A minibinder against a Nitrospira cupredoxin-like domain

The binder covered a patch of strands and loops on an EfeO-type cupredoxin-like domain-containing protein from Nitrospira. Leucines, a tryptophan and a methionine lay there among polar and charged side chains.

Target sequence: MRFPAAHRAIRSAGLCIGAGLLAACAAVSPGTDSVPTHHIQIQNGVTPQRLDVHVGDEIRWHNLRSEPVKISLLSHLSGSGVSCQTGFSSFGSLDDTATIPPNGYVSLCFSQAGSIQYNVWLNLDDPLRSMTPTARIVVSTRPT

Starting binder, 81 residues: DELSKPSFLEIIREYQKQAERRLRERGASEEAIRYARKQFKQLEELVRRSKKRNVNSKDAKEVLEQIYEDVLEYIEEEKEQ

Predicted complex (target, then binder):
Amino acid sequence: MRFPAAHRAIRSAGLCIGAGLLAACAAVSPGTDSVPTHHIQIQNGVTPQRLDVHVGDEIRWHNLRSEPVKISLLSHLSGSGVSCQTGFSSFGSLDDTATIPPNGYVSLCFSQAGSIQYNVWLNLDDPLRSMTPTARIVVSTRPT
Amino acid sequence: DELSKPSFLEIIREYQKQAERRLRERGASEEAIRYARKQFKQLEELVRRSKKRNVNSKDAKEVLEQIYEDVLEYIEEEKEQ
């Protein structure tokens, strides 16, 4: 499919095995095991407020609150700029907002370098006091 | 000190309109203006769905200003690209 099965824990290496595993080096760590996952915690604010990652890395926003929160990105997300997502889909298409259930998470993998700014709304029933300071993710190309 | 919800919803819409005009005057890209619009619409939706019937006027001003400042920071990053 377009996204590997919610991009969670795909062995992802199904096809390369037959080729005698030289690509097996790639198959040694296919799927999510080979890509760093960066964690952002949401409680009274966002920690860390700045996160530096590389293209393709997974970023997970963990809602440590007992209430749902909503993350709002300032950038439009396109299918070509995102290589994985959990929770950023609305009506079958990619959305720049996501509601994160209590004790749950949402995630993205960015496929293009850039800087993404966002806010989190910590209390959907009282939004004026609940918007976090702007946080930032800086996505760099991997060194070759 | 306090604003009724209907009054604040109208203030959000007017602030959005003024913010978009100011962003165009600063040379903001269509993308930046669209993202400002999205942020103000998100606030409007959350306020509409909230069960509170009144909002603190200082909080109202602060959140509107924060959204505008977020967009200005986005614009500065666009210029650096």

The binder's second helix faced the target's L74 and W121, while its third ran past the target's L128, M131, T134 and R136. Each round made two binder mutations in the running best, which was replaced only by an improvement. All structures and outcomes were computed, and none was tested at the bench.

Round 1 combined K52E and E73L, and predicted affinity fell. The binder's loop residue K52 had formed a salt bridge with the target's D126, which glutamate would be expected to repel. E73, on the third helix, had only grazed the target's T134. The variant could not be placed reliably, so its contacts were unknown.

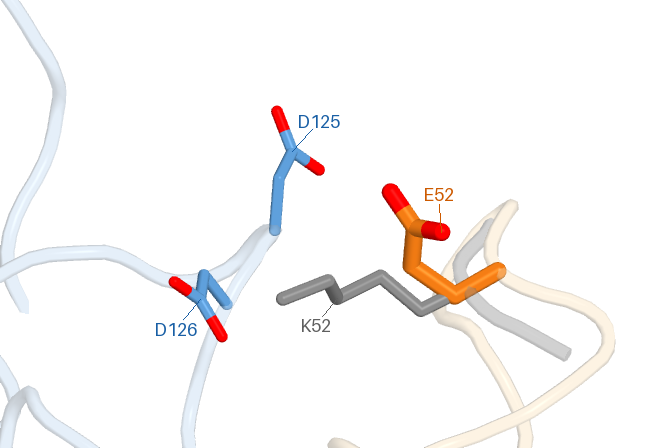
K52E near target D125 and D126, with the old side chain gray, the new one orange and target residues blue. Dashes in these pictures mark polar contacts in a single prediction; the discussion ignores those that don't recur across predictions.

In round 2, L43A and D70W sent predicted affinity sharply down, leaving no dependable binding arrangement. The binder's L43 had rested against the target's W121, and its D70 had hydrogen-bonded to the target's N119 and T134. Alanine probably gave up nonpolar contact, while tryptophan put bulk into a polar site.

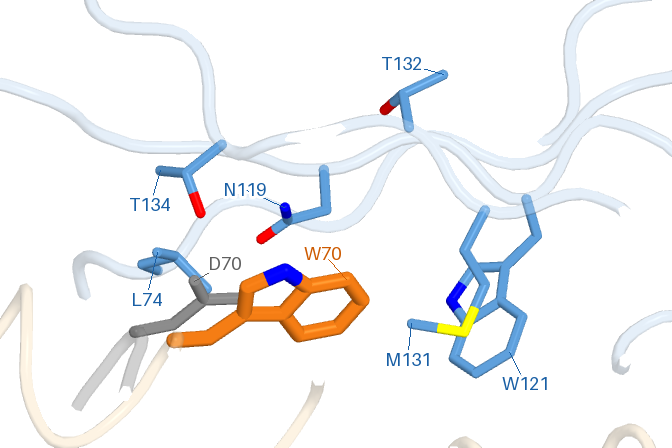
D70W among target N119, M131 and T134.

Round 3 tried Q42Y and I67M, and predicted affinity dropped steeply. The binder's Q42 had lain against the target's K70, and its I67 against the target's M131. Either replacement might have spoiled the fit, but the new complex was too uncertain to tell.

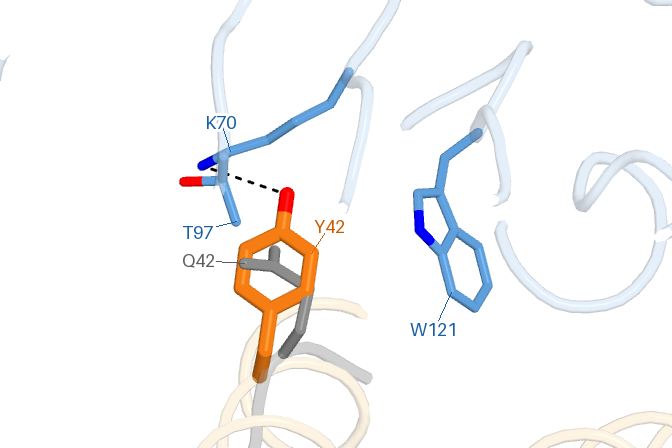
Q42Y with target K70, T97 and W121.

With R34I and K51A in round 4, predicted affinity held about level. The binder's R34 had only brushed the target's H76, and neither K51 nor the replacements made lasting contact, suggesting peripheral positions.

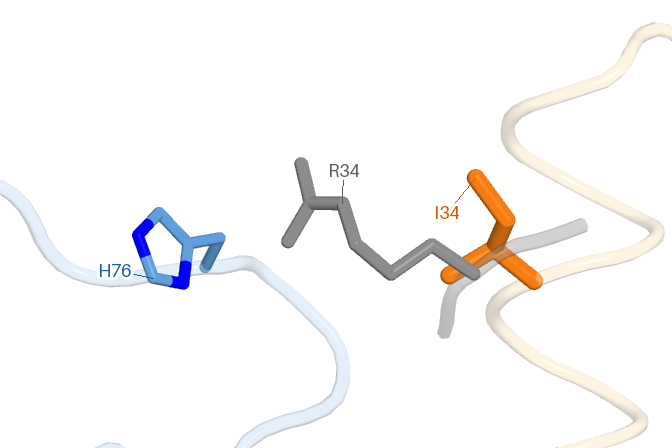
R34I beside target H76.

L46R and K52R, in round 5, lowered predicted affinity greatly and left the binder's placement unresolved. K52R preserved the charge facing the target's D126. L46R, in the second helix, brought a charge to where leucine had nestled among the target's W121, L124 and P127, making it the likelier cause.

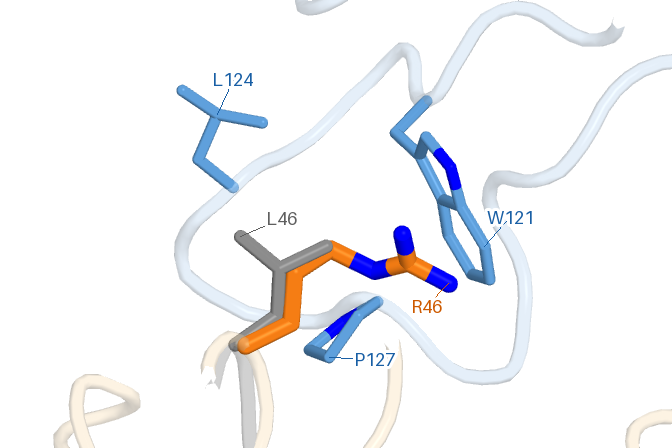
L46R overlaid on the earlier pose, with target W121, L124 and P127.

Round 6 introduced N56H and D59T, and predicted affinity plunged. The binder's N56 had merely skimmed the target's L128, but D59 had touched it and formed a salt bridge with the target's R129. No trustworthy complex emerged, plausibly because threonine could not supply that charge.

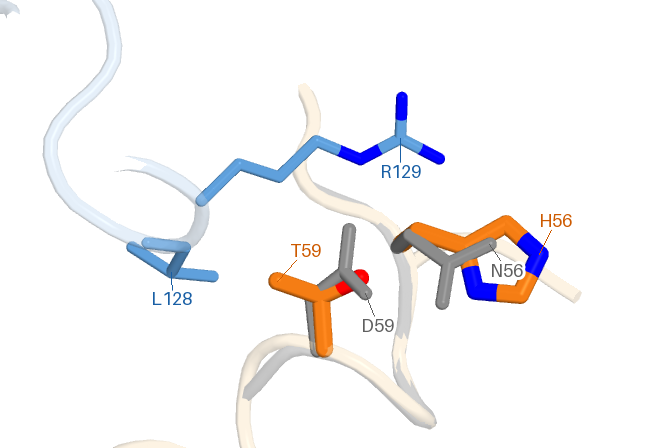
D59T and N56H overlaid on the earlier pose, with target L128 and R129.

Q39L and L46K followed in round 7, with a large fall in predicted affinity and no settled pose. Leucine could not reproduce the hydrogen bonds from the binder's Q39 to the target's S72 and N119, and lysine again brought charge toward the target's W121.

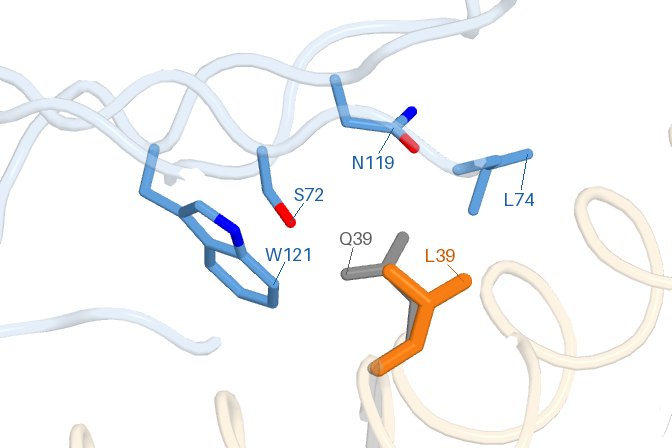
Q39L overlaid on the earlier pose, with target S72, L74, N119 and W121.

Round 8 paired Q39G with L46F, and predicted affinity rose. The binder's F46 kept leucine's partners and also reached the target's K70. G39 gave up glutamine's hydrogen bonds, so these were evidently dispensable here. Elsewhere, the binder's Y35, K38 and D70 gained contacts with the target's Q117, L74 and T134 backbone, respectively. Removing one side chain and enlarging another may have let the helix settle better. Both mutations entered the running best.

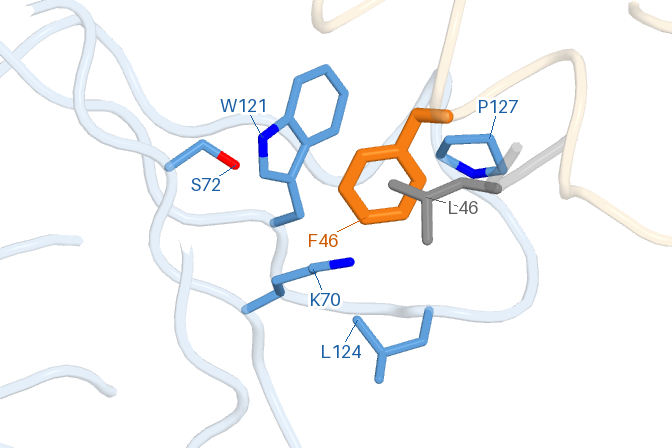
L46F among target K70, W121, L124 and P127.

After F46S and E77Q in round 9, predicted affinity fell heavily, and the pose became uncertain. Serine removed the ring lying against the target's W121, L124 and P127. Glutamine removed the charge behind the third helix's salt bridge to the target's R136. Either loss could have been responsible.

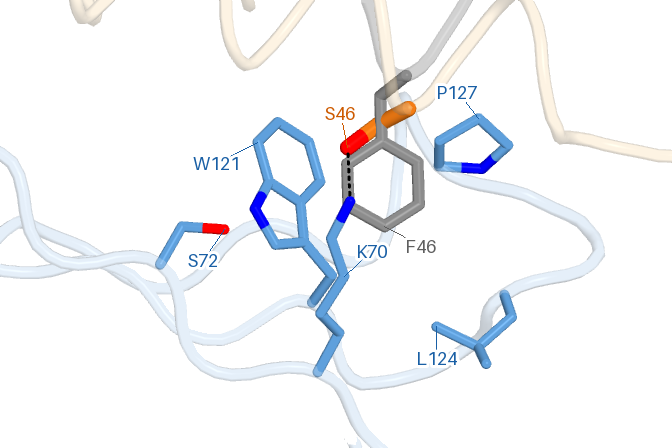
F46S with target W121, L124 and P127.

Round 10 brought Q42N and K51R, and predicted affinity climbed sharply. The binder's Q42 had by then been hydrogen-bonding to the backbone of the target's L73. The shorter asparagine kept that bond and added contact with the target's S72, while the binder's Y74 gained contact with the target's R136. R51, like the lysine, had no lasting partner. A closer fit at 42 was thus a plausible explanation, though it was not tested alone. Both mutations were carried forward.

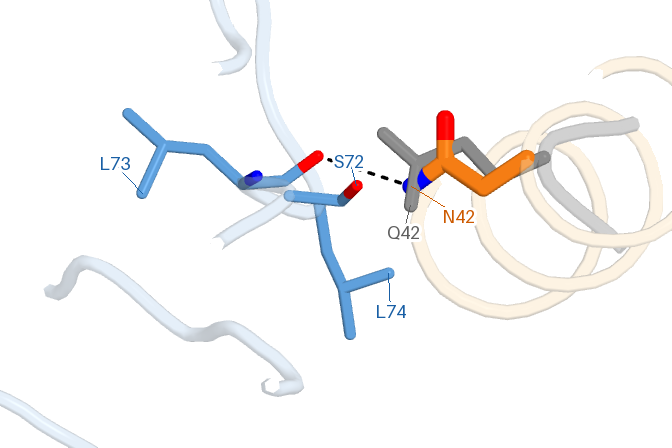
Q42N beside target S72, L73 and L74.

K52R and Y74F left predicted affinity essentially unchanged in round 11. The binder's K52 now only skirted the target's D125 to P127, whereas arginine hydrogen-bonded to the D125 backbone. On the third helix, F74 kept tyrosine's contact with the target's Q117 but lost R136. The effects may have been small or may have cancelled.

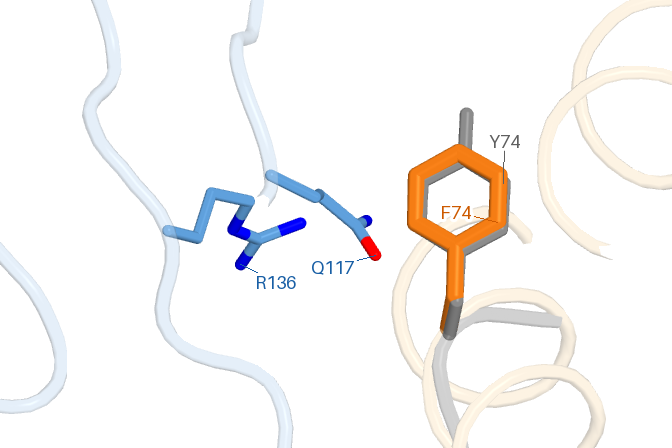
Y74F with target Q117 and R136.

Round 12 tested F8S and Y74A, and predicted affinity fell a long way. Serine lost the first helix's contact with the target's L128, while alanine lost the target's Q117 and scarcely reached R136. New contact between the binder's V63 and the target's L128 apparently could not offset removing both rings.

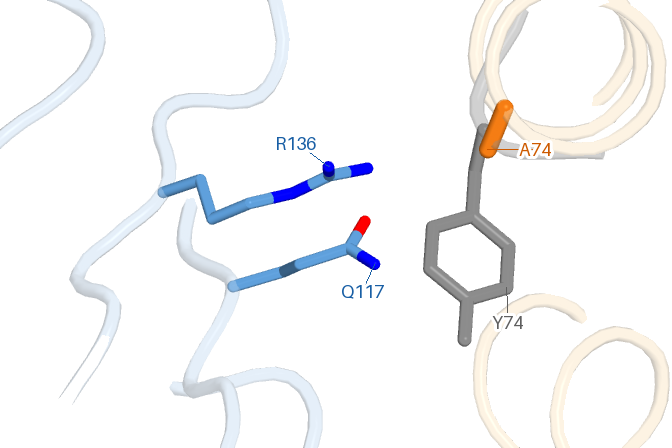
Y74A with target Q117 and R136.

In round 13, F46W and A60I produced a steep drop in predicted affinity. The binder's W46 kept phenylalanine's partners and added the target's K70. The binder's I60 met the target's L128 more fully than alanine had, and V63 joined it, but F8 lost its hold there. The larger side chains may have disturbed the fit despite adding contacts.

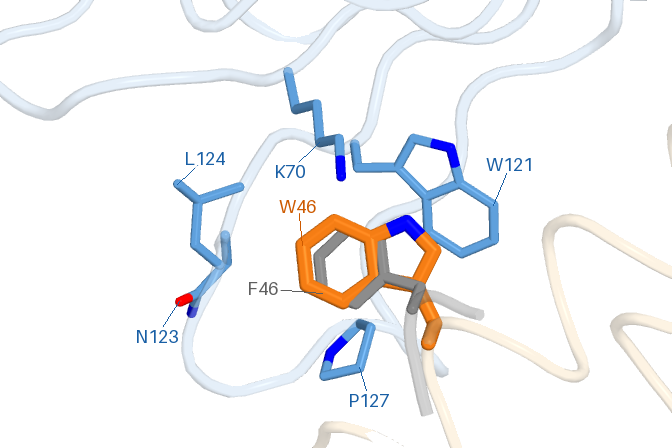
F46W among target K70, W121, L124 and P127.

Predicted affinity declined with F8H and K52V in round 14. The more polar histidine lost contact with the target's L128, although the binder's V47 and V63 gained it. Valine leaned on the target's P127 but offered no charge to the nearby aspartates. Either change could have contributed.

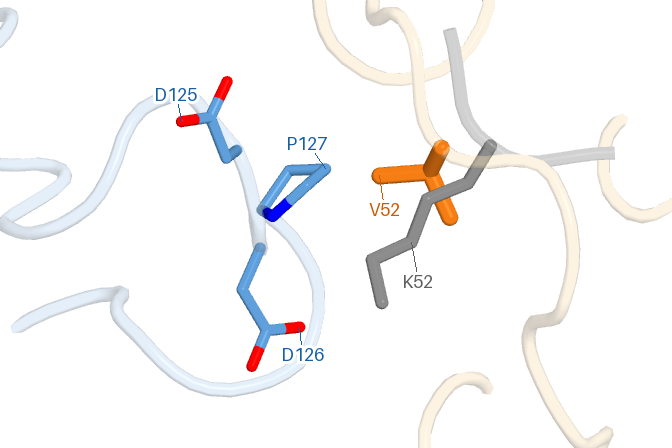
V52, from K52V, near target D125, D126 and P127.

Round 15 combined F46M with A60I, and predicted affinity stayed about the same. The binder's M46 kept the target's W121 and P127, trading L124 for K70, while I60 again met the target's L128. This variant differed from round 13's only at 46, so methionine suited that site much better than tryptophan, perhaps by being slimmer and more flexible.

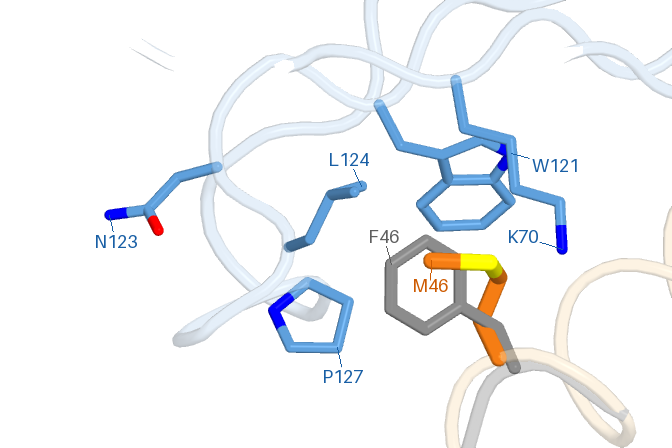
F46M among target K70, W121, L124 and P127.

V63Y and Q66W, both on the third helix, cut predicted affinity severely in round 16. Both original residues had touched the target's M131. Y63 hydrogen-bonded to its backbone and reached the target's L128 and R129, while W66 added the target's P133. However, the binder's Y35 lost the target's S115 and Q117, and N42 lost its bond to the target's L73. Bulk on one helix may have levered the other away.

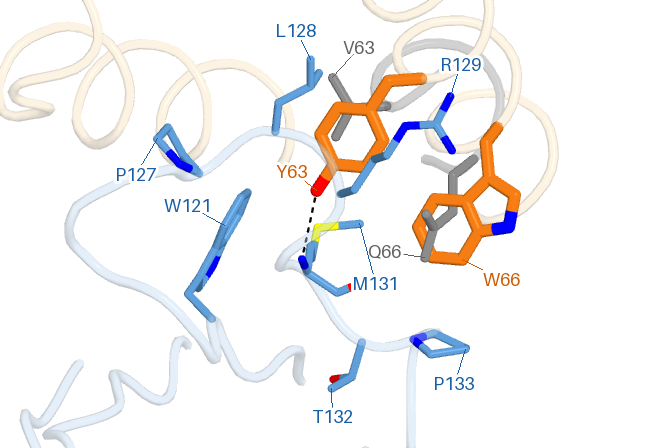
V63Y and Q66W with target L128, R129, M131 and P133.

Round 17 made K52E and D70N, and predicted affinity tumbled, with no credible pose. Glutamate again faced the target's acidic D125 and D126. Asparagine replaced a charged acceptor, which may have weakened the hydrogen bonds from binder position 70 to the target's T134.

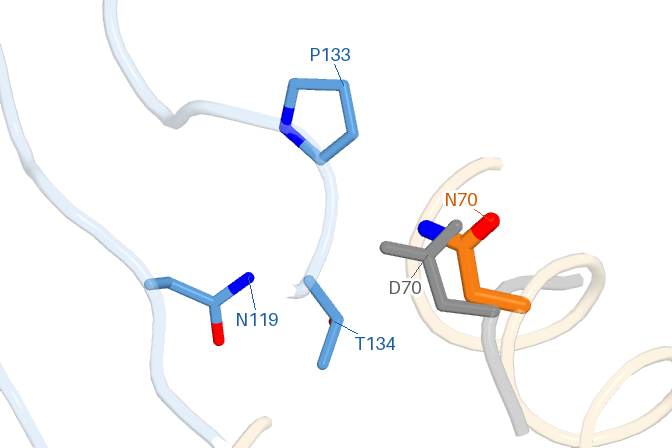
D70N overlaid on the earlier pose, with target N119, P133 and T134.

With F46M and Q66W in round 18, predicted affinity went up. The binder's M46 retained the target's W121, L124 and P127, and W66 extended glutamine's contact with the target's M131 across T132 and P133. The binder's K52 regained the target's D126, although Y35 and D70 lost backbone hydrogen bonds and V63 left the target's M131. Tryptophan's broad face plausibly helped, which cast suspicion on V63Y in round 16, though neither mutation was isolated. Both joined the running best.

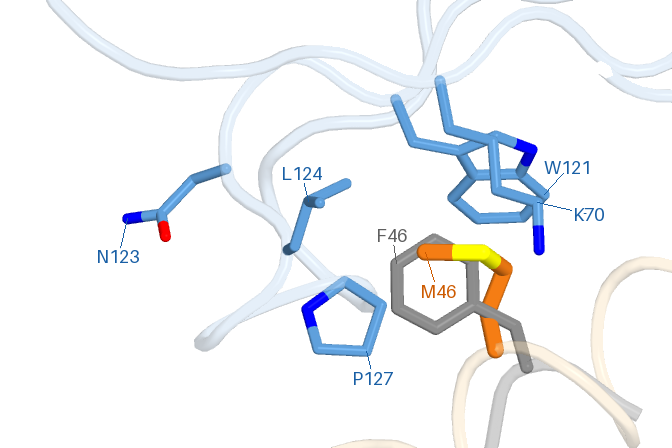
F46M with target W121, L124 and P127.

Round 19 tried Y35F and M46Y, and predicted affinity fell markedly. The binder's F35 kept tyrosine's contacts with the target's L74 and Q117. Y46 held the target's W121 but exchanged L124 and P127 for K70 and a hydrogen bond to S72. The binder's N42 lost the target's S72 and L73, suggesting that the new hydroxyl had intruded on its site.

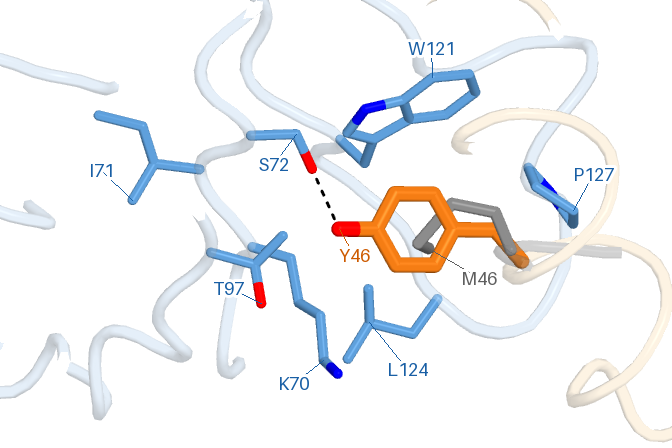
M46Y among target K70, S72, W121, L124 and P127.

The best design overall came from round 18 and carried Q39G, Q42N, L46M, K51R and Q66W. Its interface was confidently modelled, and its predicted affinity was far above the start's.

Final binder: DELSKPSFLEIIREYQKQAERRLRERGASEEAIRYARKGFKNLEEMVRRSRKRNVNSKDAKEVLEWIYEDVLEYIEEEKEQ

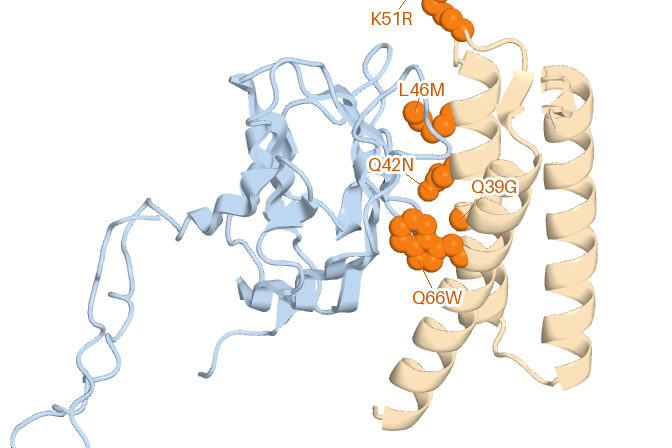
The final complex, with the target pale blue, the binder pale orange and side chains differing from the start as orange spheres.

Although every mutation was tested in a pair, the predictions favored a consistent pattern. At the center, they favored methionine or phenylalanine at binder position 46, against the target's W121, L124 and P127, supported by L43 and accompanied by glycine at 39 and asparagine at 42. Nonpolar cover came from the binder's F8 on the target's L128, W66 and I67 around the target's M131, and rings at 35 and 74 near the target's Q117. Around these, the favored designs kept the binder's D70 bonded to the target's T134, and paired the binder's K38, K52, D59 and E77 with the target's D96, D126, R129 and R136, respectively. The predictions argued against charge, serine, tryptophan or tyrosine at 46, glutamate at 52, stripping the rings from 8 and 74, and bulk at 63 that gained local contacts at the other helix's expense.